# Nanobody mutations against an ABM domain-containing protein

A cysteine, the second of an adjacent pair on a helix, sat at the heart of this site on a bacterial ABM domain-containing protein. A nanobody gathered its CDR2 loop around that residue, with CDR1 and CDR3 touching the surface nearby. All structures and outcomes here were computed rather than measured.

Target: MALMAIAVPILPGKTEQWKRFVDELNGPRRAEFEESRCCLGVHERAFLQTSPHGDMVIVTLEGPNPEEAFRQFGTGTDDFTRWFVQQVKEIHGMDLSQPALWSMPTLEVDSAQKIEKKAA

Starting nanobody: QVQLQESGGGLVQAGDSLRLSCTTSGSLSSFLVVGWFRQAPGEEREFGASISPSGYTSYADSVKGRFTISRDNAKNTVYLQMNSLKAEDTAVYYCAARDRNSRGPPGYYDYWGQGTQVTVSS

Computed backbone of the complex, before any changes:
Amino acid sequence: MALMAIAVPILPGKTEQWKRFVDELNGPRRAEFEESRCCLGVHERAFLQTSPHGDMVIVTLEGPNPEEAFRQFGTGTDDFTRWFVQQVKEIHGMDLSQPALWSMPTLEVDSAQKIEKKAA
Amino acid sequence: QVQLQESGGGLVQAGDSLRLSCTTSGSLSSFLVVGWFRQAPGEEREFGASISPSGYTSYADSVKGRFTISRDNAKNTVYLQMNSLKAEDTAVYYCAARDRNSRGPPGYYDYWGQGTQVTVSS
């Protein structure tokens, strides 16, 4: 079981769209969201952090391999995946269908266990 | 009592294709996800692929592009089509299913088959 966290800036003027996107995930599209993430083997949480310098979303993914799961968020051809990818593109400017275009966050310190550094 | 039965394993040459089947004793709609795992000798069991009732699929990086999971609801069967097989794909392949009401952690599967051997000679 592992945890991954990623910070995803909201593009200027898009916070209200992000809130509507979340309303869909908590409402009409809840079942699709749950099924998708269960199939990927992850527990997803999303947090909104507002500030005078810009808003961002903090996403946490918990599961046996959250990095592999995240790379698959945008690779489906079903209607929910297409909608999710389009929303993320509009709100964050991030294309989930092309996972090779972004870097994954790295765990640098853990107070409960020693982190072994990997050679480049 | 839920039962999963794998079939279709065997000995093949590198580059060959093979299709595994997993037949369930009840309706596939009883499961939130059905998946294939594999375990090579001396190694931990690893995830291969999964499929949901609505057709969402997930694949481990090691098999993506070569393996395809699919389902046939009328036959209560989930398939794993394995193409371009490599010696490193040699393992016992297990079908597993997560109960729709499972309370296990993310990635937990409630039911497991007995496994089918796949051997890829180089």
């Amino acid at each position: 079981m592992a945890l991954m966290a990623i910070a995803v800036p909201i593009l200027p003027g898009k916070t209200e769209q992000w809130k509507r996107f979340v309303d869909e995930l908590n409402g009409p599209r809840r079942a699709e969201f749950e099924e998708s993430r269960c199939c990927l083997g992850v527990h997803e949480r999303a947090f909104l952090q507002t500030s005078p310098h810009g808003d961002m979303v903090i996403v946490t993914l918990e599961g046996p391999n959250p990095e592999e799961a995240f790379r698959q968020f945008g690779t489906g051809t079903d209607d929910f995946t297409r909608w999710f990818v389009q929303q993320v593109k509009e709100i964050h400017g991030m294309d989930l269908s092309q996972p090779a275009l972004w870097s994954m966050p790295t765990l640098e310190v853990d107070s409960a266990q020693k982190i072994e550094k990997k050679a480049a | 009592q839920v039962q999963l039965q794998e079939s279709g394993g065997g000995l093949v040459q590198a580059g060959d294709s093979l299709r595994l089947s997993c037949t369930t004793s009840g309706s596939l709609s009883s499961f939130l996800v059905v998946g294939w795992f594999r375990q090579a000798p001396g190694e931990e069991r690893e995830f291969g692929a999964s499929i949901s009732p609505s057709g969402y699929t997930s694949y481990a990086d090691s098999v993506k592009g070569r393996f395809t999971i699919s389902r046939d609801n009328a036959k209560n069967t989930v398939y794993l089509q394995m193409n371009s097989l490599k010696a490193e794909d040699t393992a016992v392949y297990y079908c597993a299913a997560r109960d729709r009401n499972s309370r296990g952690p993310p990635g937990y599967y409630d039911y497991w088959g007995q496994g089918t051997q796949v051997t890829v000679s180089s």

Numbering runs sequentially along each chain, not by an antibody scheme, and every mutation is in the binder. The central cysteine was the target's Cys39, with Cys38 beside it and the acidic Glu35 one helical turn away.

Mutant 1. S50I replaced a CDR2 serine that hydrogen-bonded to the backbone of target Cys39. Versus the running best, still the starting design, it was predicted to bind worse. No reliable pose emerged. Isoleucine has no hydroxyl to make that bond, and its branched side chain may have crowded the helix.

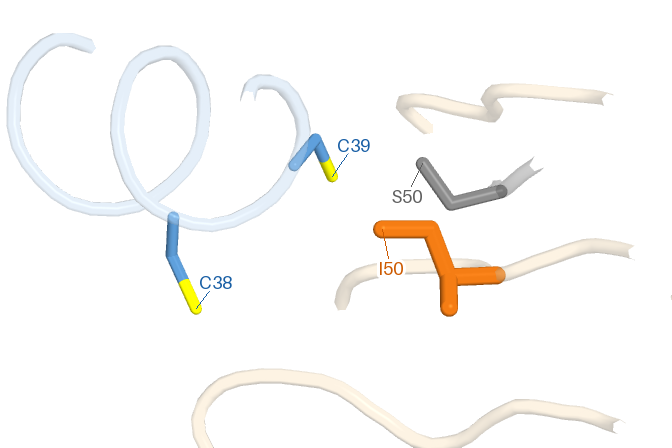
S50I near target Cys38 and Cys39, with the old side chain gray, the new one orange and target residues blue. Throughout, dashed lines are the polar contacts of just the one model drawn; the text follows the consensus of the predictions, so the two can differ.

Mutant 2. G107N added a side chain to a CDR3 glycine that grazed target Gly41 and Pro64. Under this mutation, predicted affinity moved sharply downward. The binder could not be placed with confidence, suggesting that the loop needed glycine's small size or backbone freedom.

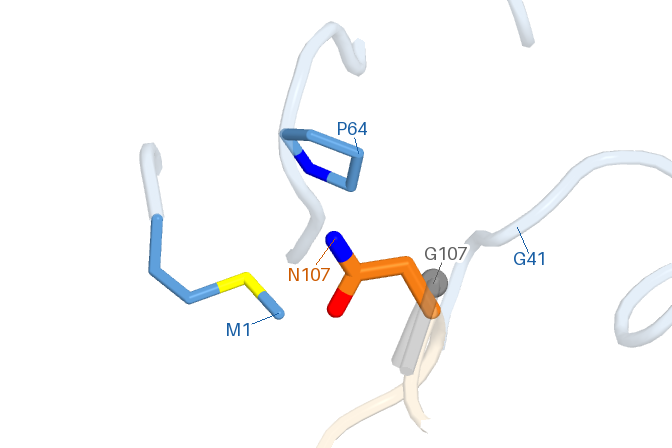
G107N beside target Met1, Gly41 and Pro64.

Mutant 3. P53K+P106F removed two prolines: Pro53 rested on target Glu35, and Pro106 on target Met1, Val42, His43, Glu62 and Gly63. Compared with the running best, the pair produced looser predicted binding. The pose was uncertain. Phenylalanine may have overfilled the niche around Pro106, but neither mutation was tested alone.

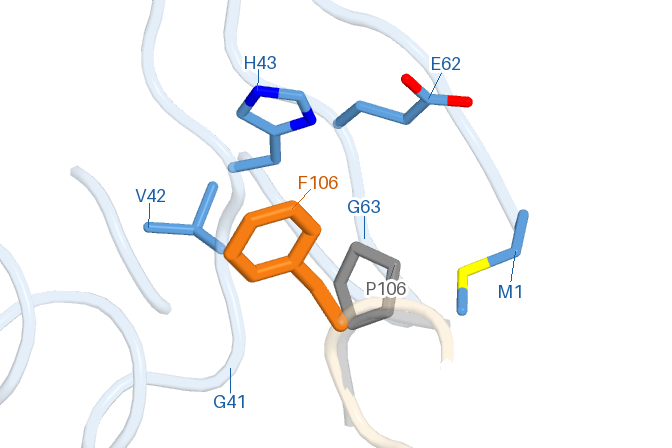
P106F among target Met1, Val42, His43, Glu62 and Gly63.

Mutant 4. Y56M exchanged a CDR2 tyrosine lying against target Ser36, Cys39, Asp78 and Phe80. It was predicted to bind far better and became the running best. Methionine gave up Cys39, kept the other contacts and reached target Glu32 and Glu35. Its flexible chain probably followed this surface more closely than a rigid ring could.

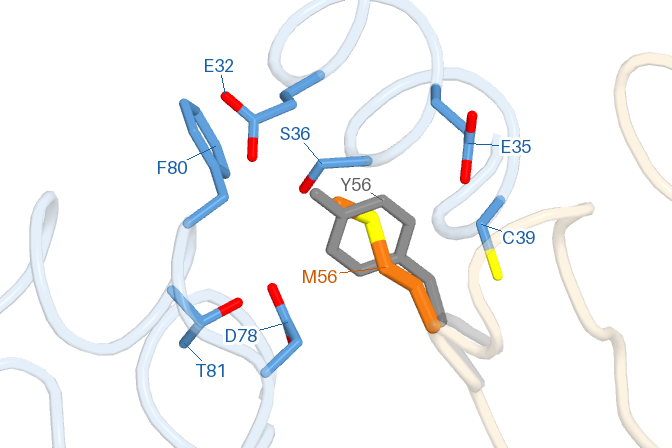
Y56M with target Glu32, Glu35, Ser36, Cys39, Asp78 and Phe80.

Mutant 5. M56R+S58R replaced that methionine and Ser58, which touched target Cys39 and Leu40 and hydrogen-bonded to Gln72. Computed affinity fell steeply. Arg56 formed salt bridges with target Glu35 and Asp78, and Arg58 with Glu68, while the Gln72 bond from position 58 disappeared. Pairing charges apparently did not repay the cost of accommodating such long side chains.

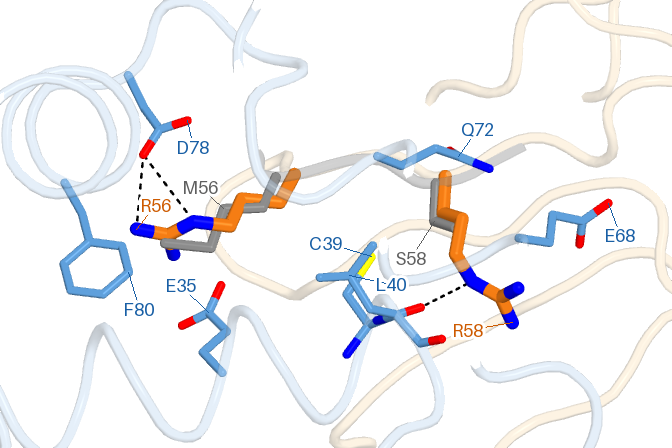
M56R+S58R with target Glu35, Glu68, Gln72 and Asp78.

Mutant 6. S50H+P106E altered the serine bonded to target Cys39 and the proline nestled by target Val42 and His43. Together they produced much looser modelled binding. His50 kept the backbone bond, but Glu106 lost target Met1, Glu62 and Gly63, and binder Ser52 and Ser58 slipped off Cys39. New salt bridges from binder Arg100 to target Glu34 and Glu35 seemingly could not offset the lost packing.

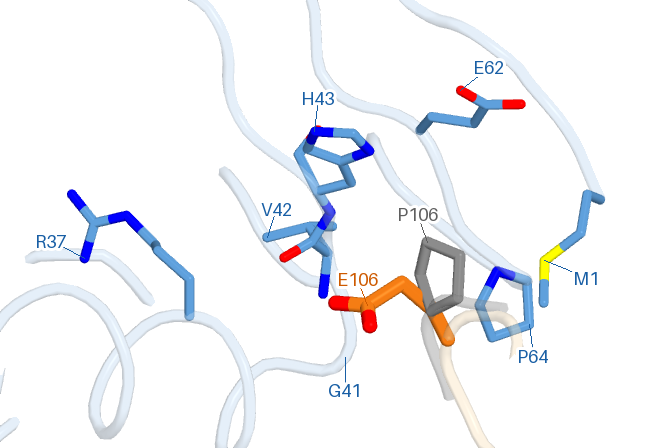
P106E near target Met1, Gly41, Val42, His43 and Glu62.

Mutant 7. V33T+S50L+G107S changed the valine against target Cys38, the serine bonded to Cys39 and the glycine near Gly41 and Pro64. Versus the running best, it was expected to bind far worse. No dependable pose was found. Positions 50 and 107 had each resisted substitution alone, so either could have contributed.

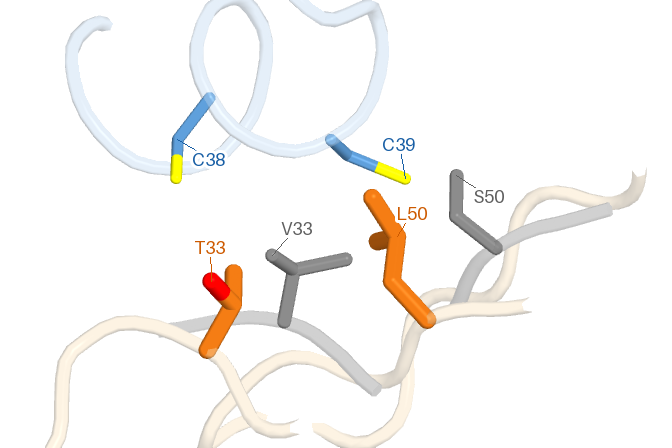
V33T+S50L beside target Cys38 and Cys39.

Mutant 8. V33Y put an aromatic ring in place of the CDR1 valine touching target Cys38. Under this mutation, predicted affinity dropped a long way. The binder's placement became uncertain, plausibly because tyrosine was too large to sit against the cysteine pair.

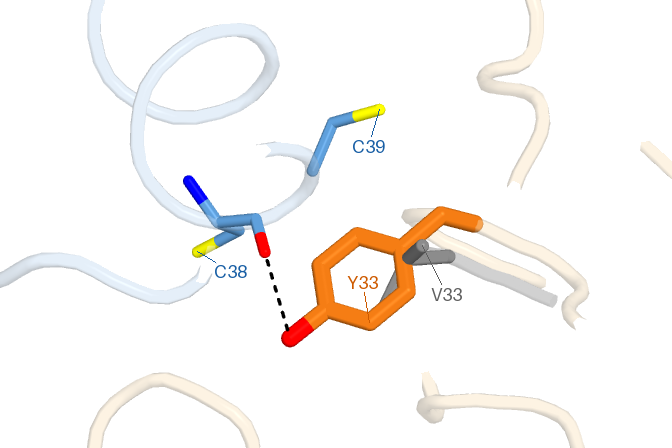
V33Y next to target Cys38 and Cys39.

Mutant 9. S52I+S54T+S58G replaced three CDR2 serines, the first two hydrogen-bonded to target Glu35 and the third to Gln72. Compared with the running best, they produced much looser predicted binding. There was no trustworthy pose to inspect, although losing the hydroxyls at 52 and 58 was a plausible cause.

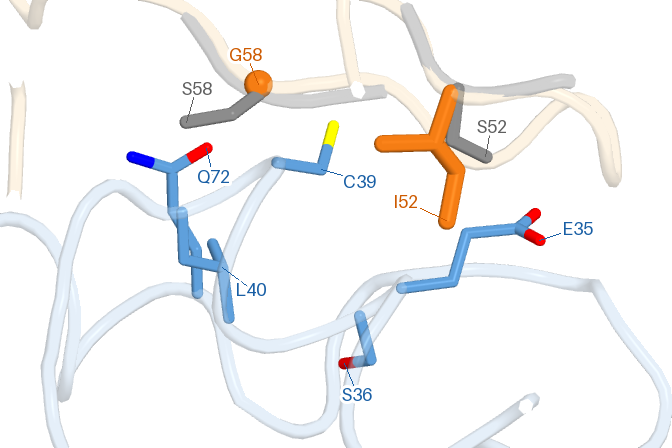
S52I+S58G laid onto the earlier design's pose, with target Glu35, Cys39, Leu40 and Gln72.

Mutant 10. L32F+S50P+Y59R changed the leucine on target Cys38, the serine bonded to Cys39 and a tyrosine whose backbone bonded to Gln72. This mutant was computed to bind far worse. It yielded no convincing pose. Proline at 50 removed the hydroxyl and may have distorted the strand, though its share of the loss was unknown.

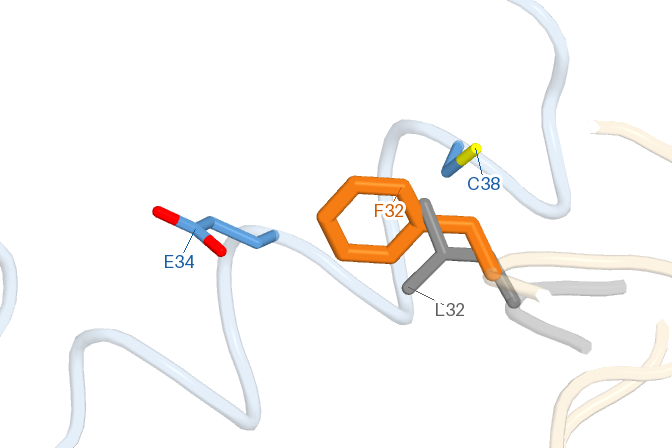
L32F near target Glu34 and Cys38.

Mutant 11. G55Y+Y59N+P105M altered a glycine skimming target Glu35, the tyrosine bonded to Gln72 and a proline against Met1. Predicted affinity did not appreciably move, and the running best stayed. Tyr55 found no lasting contact, Asn59 kept the backbone bond and Met105 still touched target Met1. These positions appeared to depend little on their side chains.

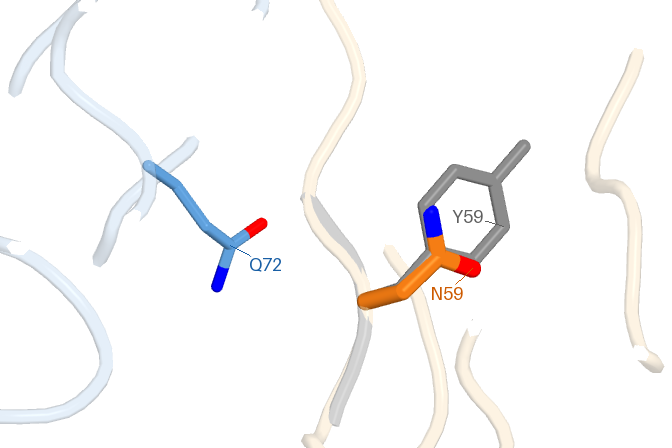
Y59N beside target Gln72.

Mutant 12. P53R+Y59L replaced the proline resting on target Glu35 and the tyrosine bonded to Gln72. The pair produced tighter predicted binding and was carried forward. Arg53 hydrogen-bonded to Glu35 through its backbone, Leu59 retained the Gln72 bond, and binder Leu32 now touched Glu35 too. Proline lacks a backbone NH, so supplying one may have helped, though neither mutation was isolated.

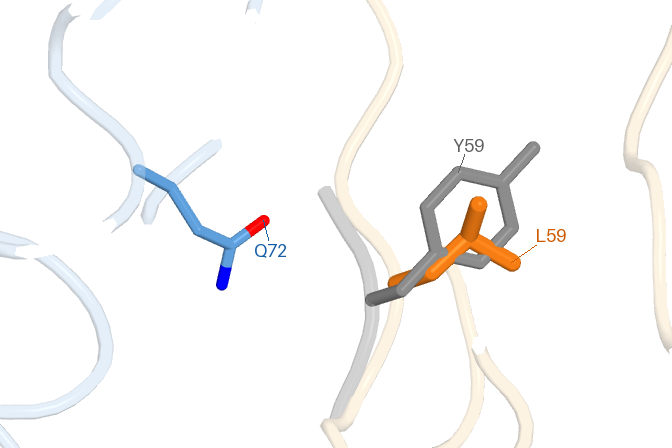
Y59L beside target Gln72.

Mutant 13. S52Y+T57I+G107R changed the serine bonded to target Glu35, a threonine brushing Cys39 and the glycine near Gly41 and Pro64. Versus the running best, it was predicted to bind far worse. The pose was unresolved. Large side chains at 52 and 107 probably could not fit where small ones had been.

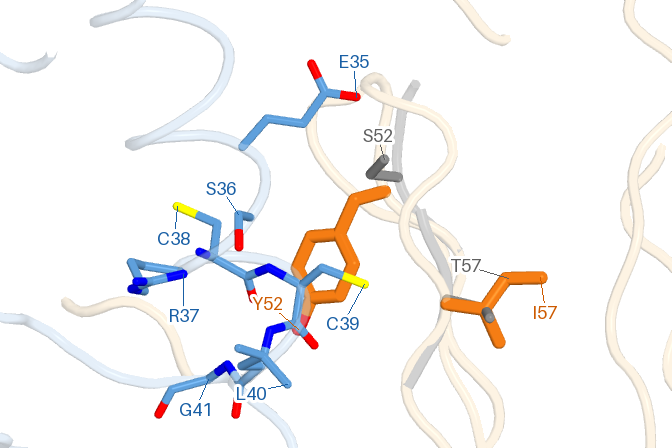
S52Y+T57I laid onto the earlier design's pose, with target Glu35 through Gly41.

Mutant 14. L32M+L59Y+D99P replaced the leucine against target Glu35 and Cys38, restored tyrosine at the backbone contact with Gln72, and changed a CDR3 aspartate with no stable target contact. Modelled affinity moved upward, making this the running best. Met32 and Tyr59 kept the same partners, and Pro99 gained none, so the contacts did not explain the improvement.

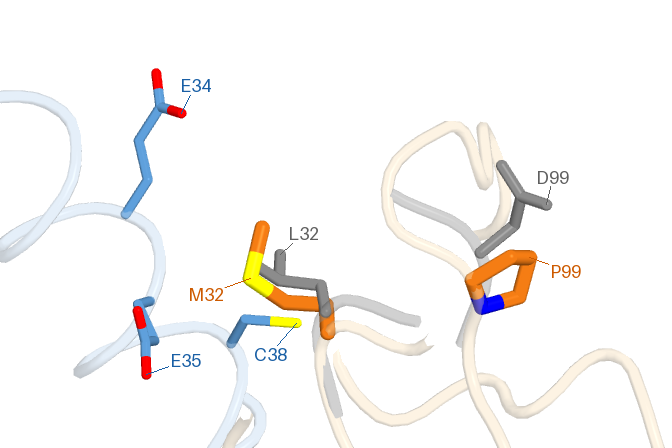
L32M+D99P with target Glu34, Glu35 and Cys38.

Mutant 15. S54R+S58R replaced the serines hydrogen-bonded to target Glu35 and Gln72. Compared with the running best, the pair produced looser computed binding. Binder Arg53 and Arg54 formed salt bridges with target Glu35, and Arg58 with Glu68. However, position 58 and binder Lys64 both lost Gln72, which may have outweighed the new charge pairs.

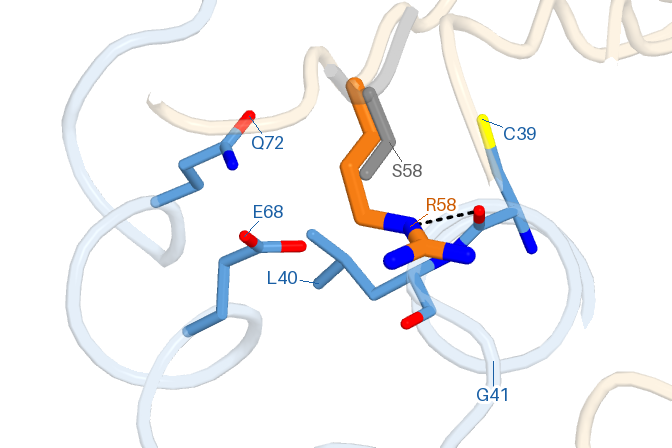
S58R among target Cys39, Leu40, Glu68 and Gln72.

Mutant 16. V33L+S54R+S58N changed the same serines plus the valine on target Cys38 and Cys39. Predicted binding was far worse. Leu33 touched only Cys39, Asn58 bonded to the backbone of target Leu40, and Arg53 and Arg54 again paired with Glu35. Binder positions 58, 59 and 64 all lost target Gln72, suggesting that this edge of the interface had shifted.

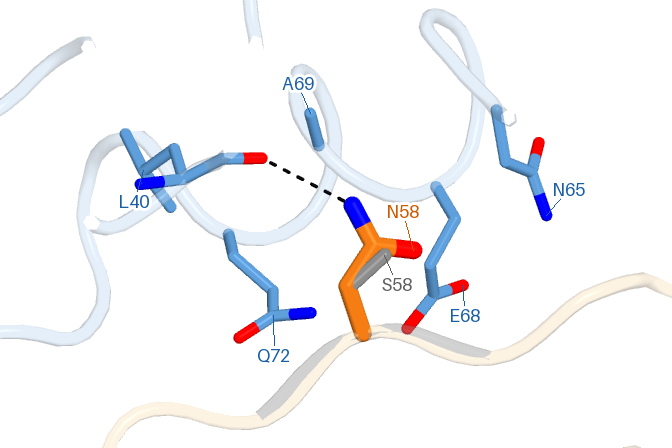
S58N with the old binder laid onto the new pose, near target Leu40, Glu68 and Gln72.

Mutant 17. M32R replaced the CDR1 methionine lying against target Glu35 and Cys38. Under this mutation, expected affinity moved downward. Arg32 kept only Cys38, and binder Ser58 and Lys64 lost target Gln72, although binder Asp61 gained a bond to it. An uncharged side chain seemed to pack better here, despite the nearby acid.

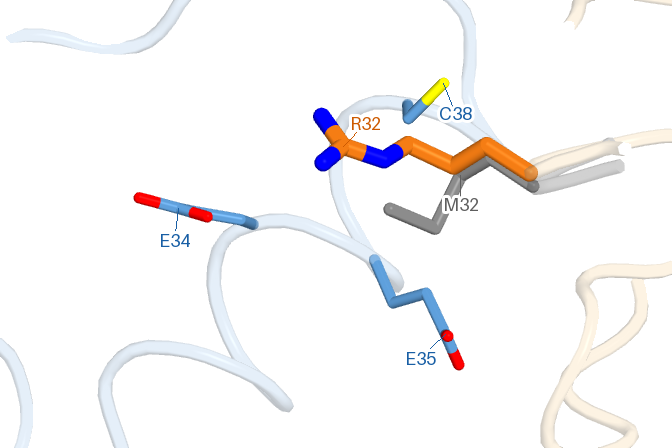
M32R near target Glu34, Glu35 and Cys38.

The best design overall was mutant 14. It differed from the start by L32M+P53R+Y56M+D99P and was predicted to bind far better, with a confidently modelled interface.

Final nanobody: QVQLQESGGGLVQAGDSLRLSCTTSGSLSSFMVVGWFRQAPGEEREFGASISRSGMTSYADSVKGRFTISRDNAKNTVYLQMNSLKAEDTAVYYCAARPRNSRGPPGYYDYWGQGTQVTVSS

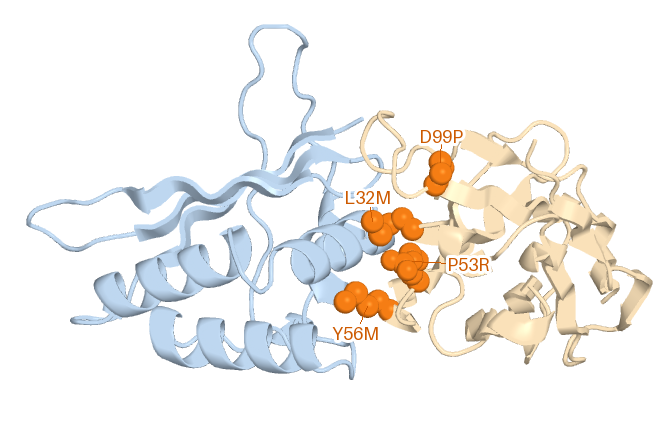
The final complex, with the target pale blue, the binder pale orange and side chains that differ from the start as orange spheres.

Against this target, the predictions favored compact residues around the helix carrying Glu35, Cys38 and Cys39. Binder Ser50 held the Cys39 backbone, Ser52 and Ser54 held Glu35, Ser58 reached Gln72, and Val33 covered the cysteines. Flexible, nonpolar methionine at binder position 56 gave the clearest single gain. Met32, a backbone NH at 53 and Pro99 were favored only as parts of combinations.

Elsewhere, the preferred designs kept binder Pro106 by target Val42 and His43, Gly107 free of a side chain, and Asp61 paired with target Arg71. Binder position 59 worked through its backbone and accepted varied side chains. The predictions argued against added bulk at 33, 50 and 107, and probably at 52 and 106. They also disfavored the mutants with arginine at 32, 54, 56 or 58: although the site was rich in acids, close fit appeared to matter more than extra salt bridges.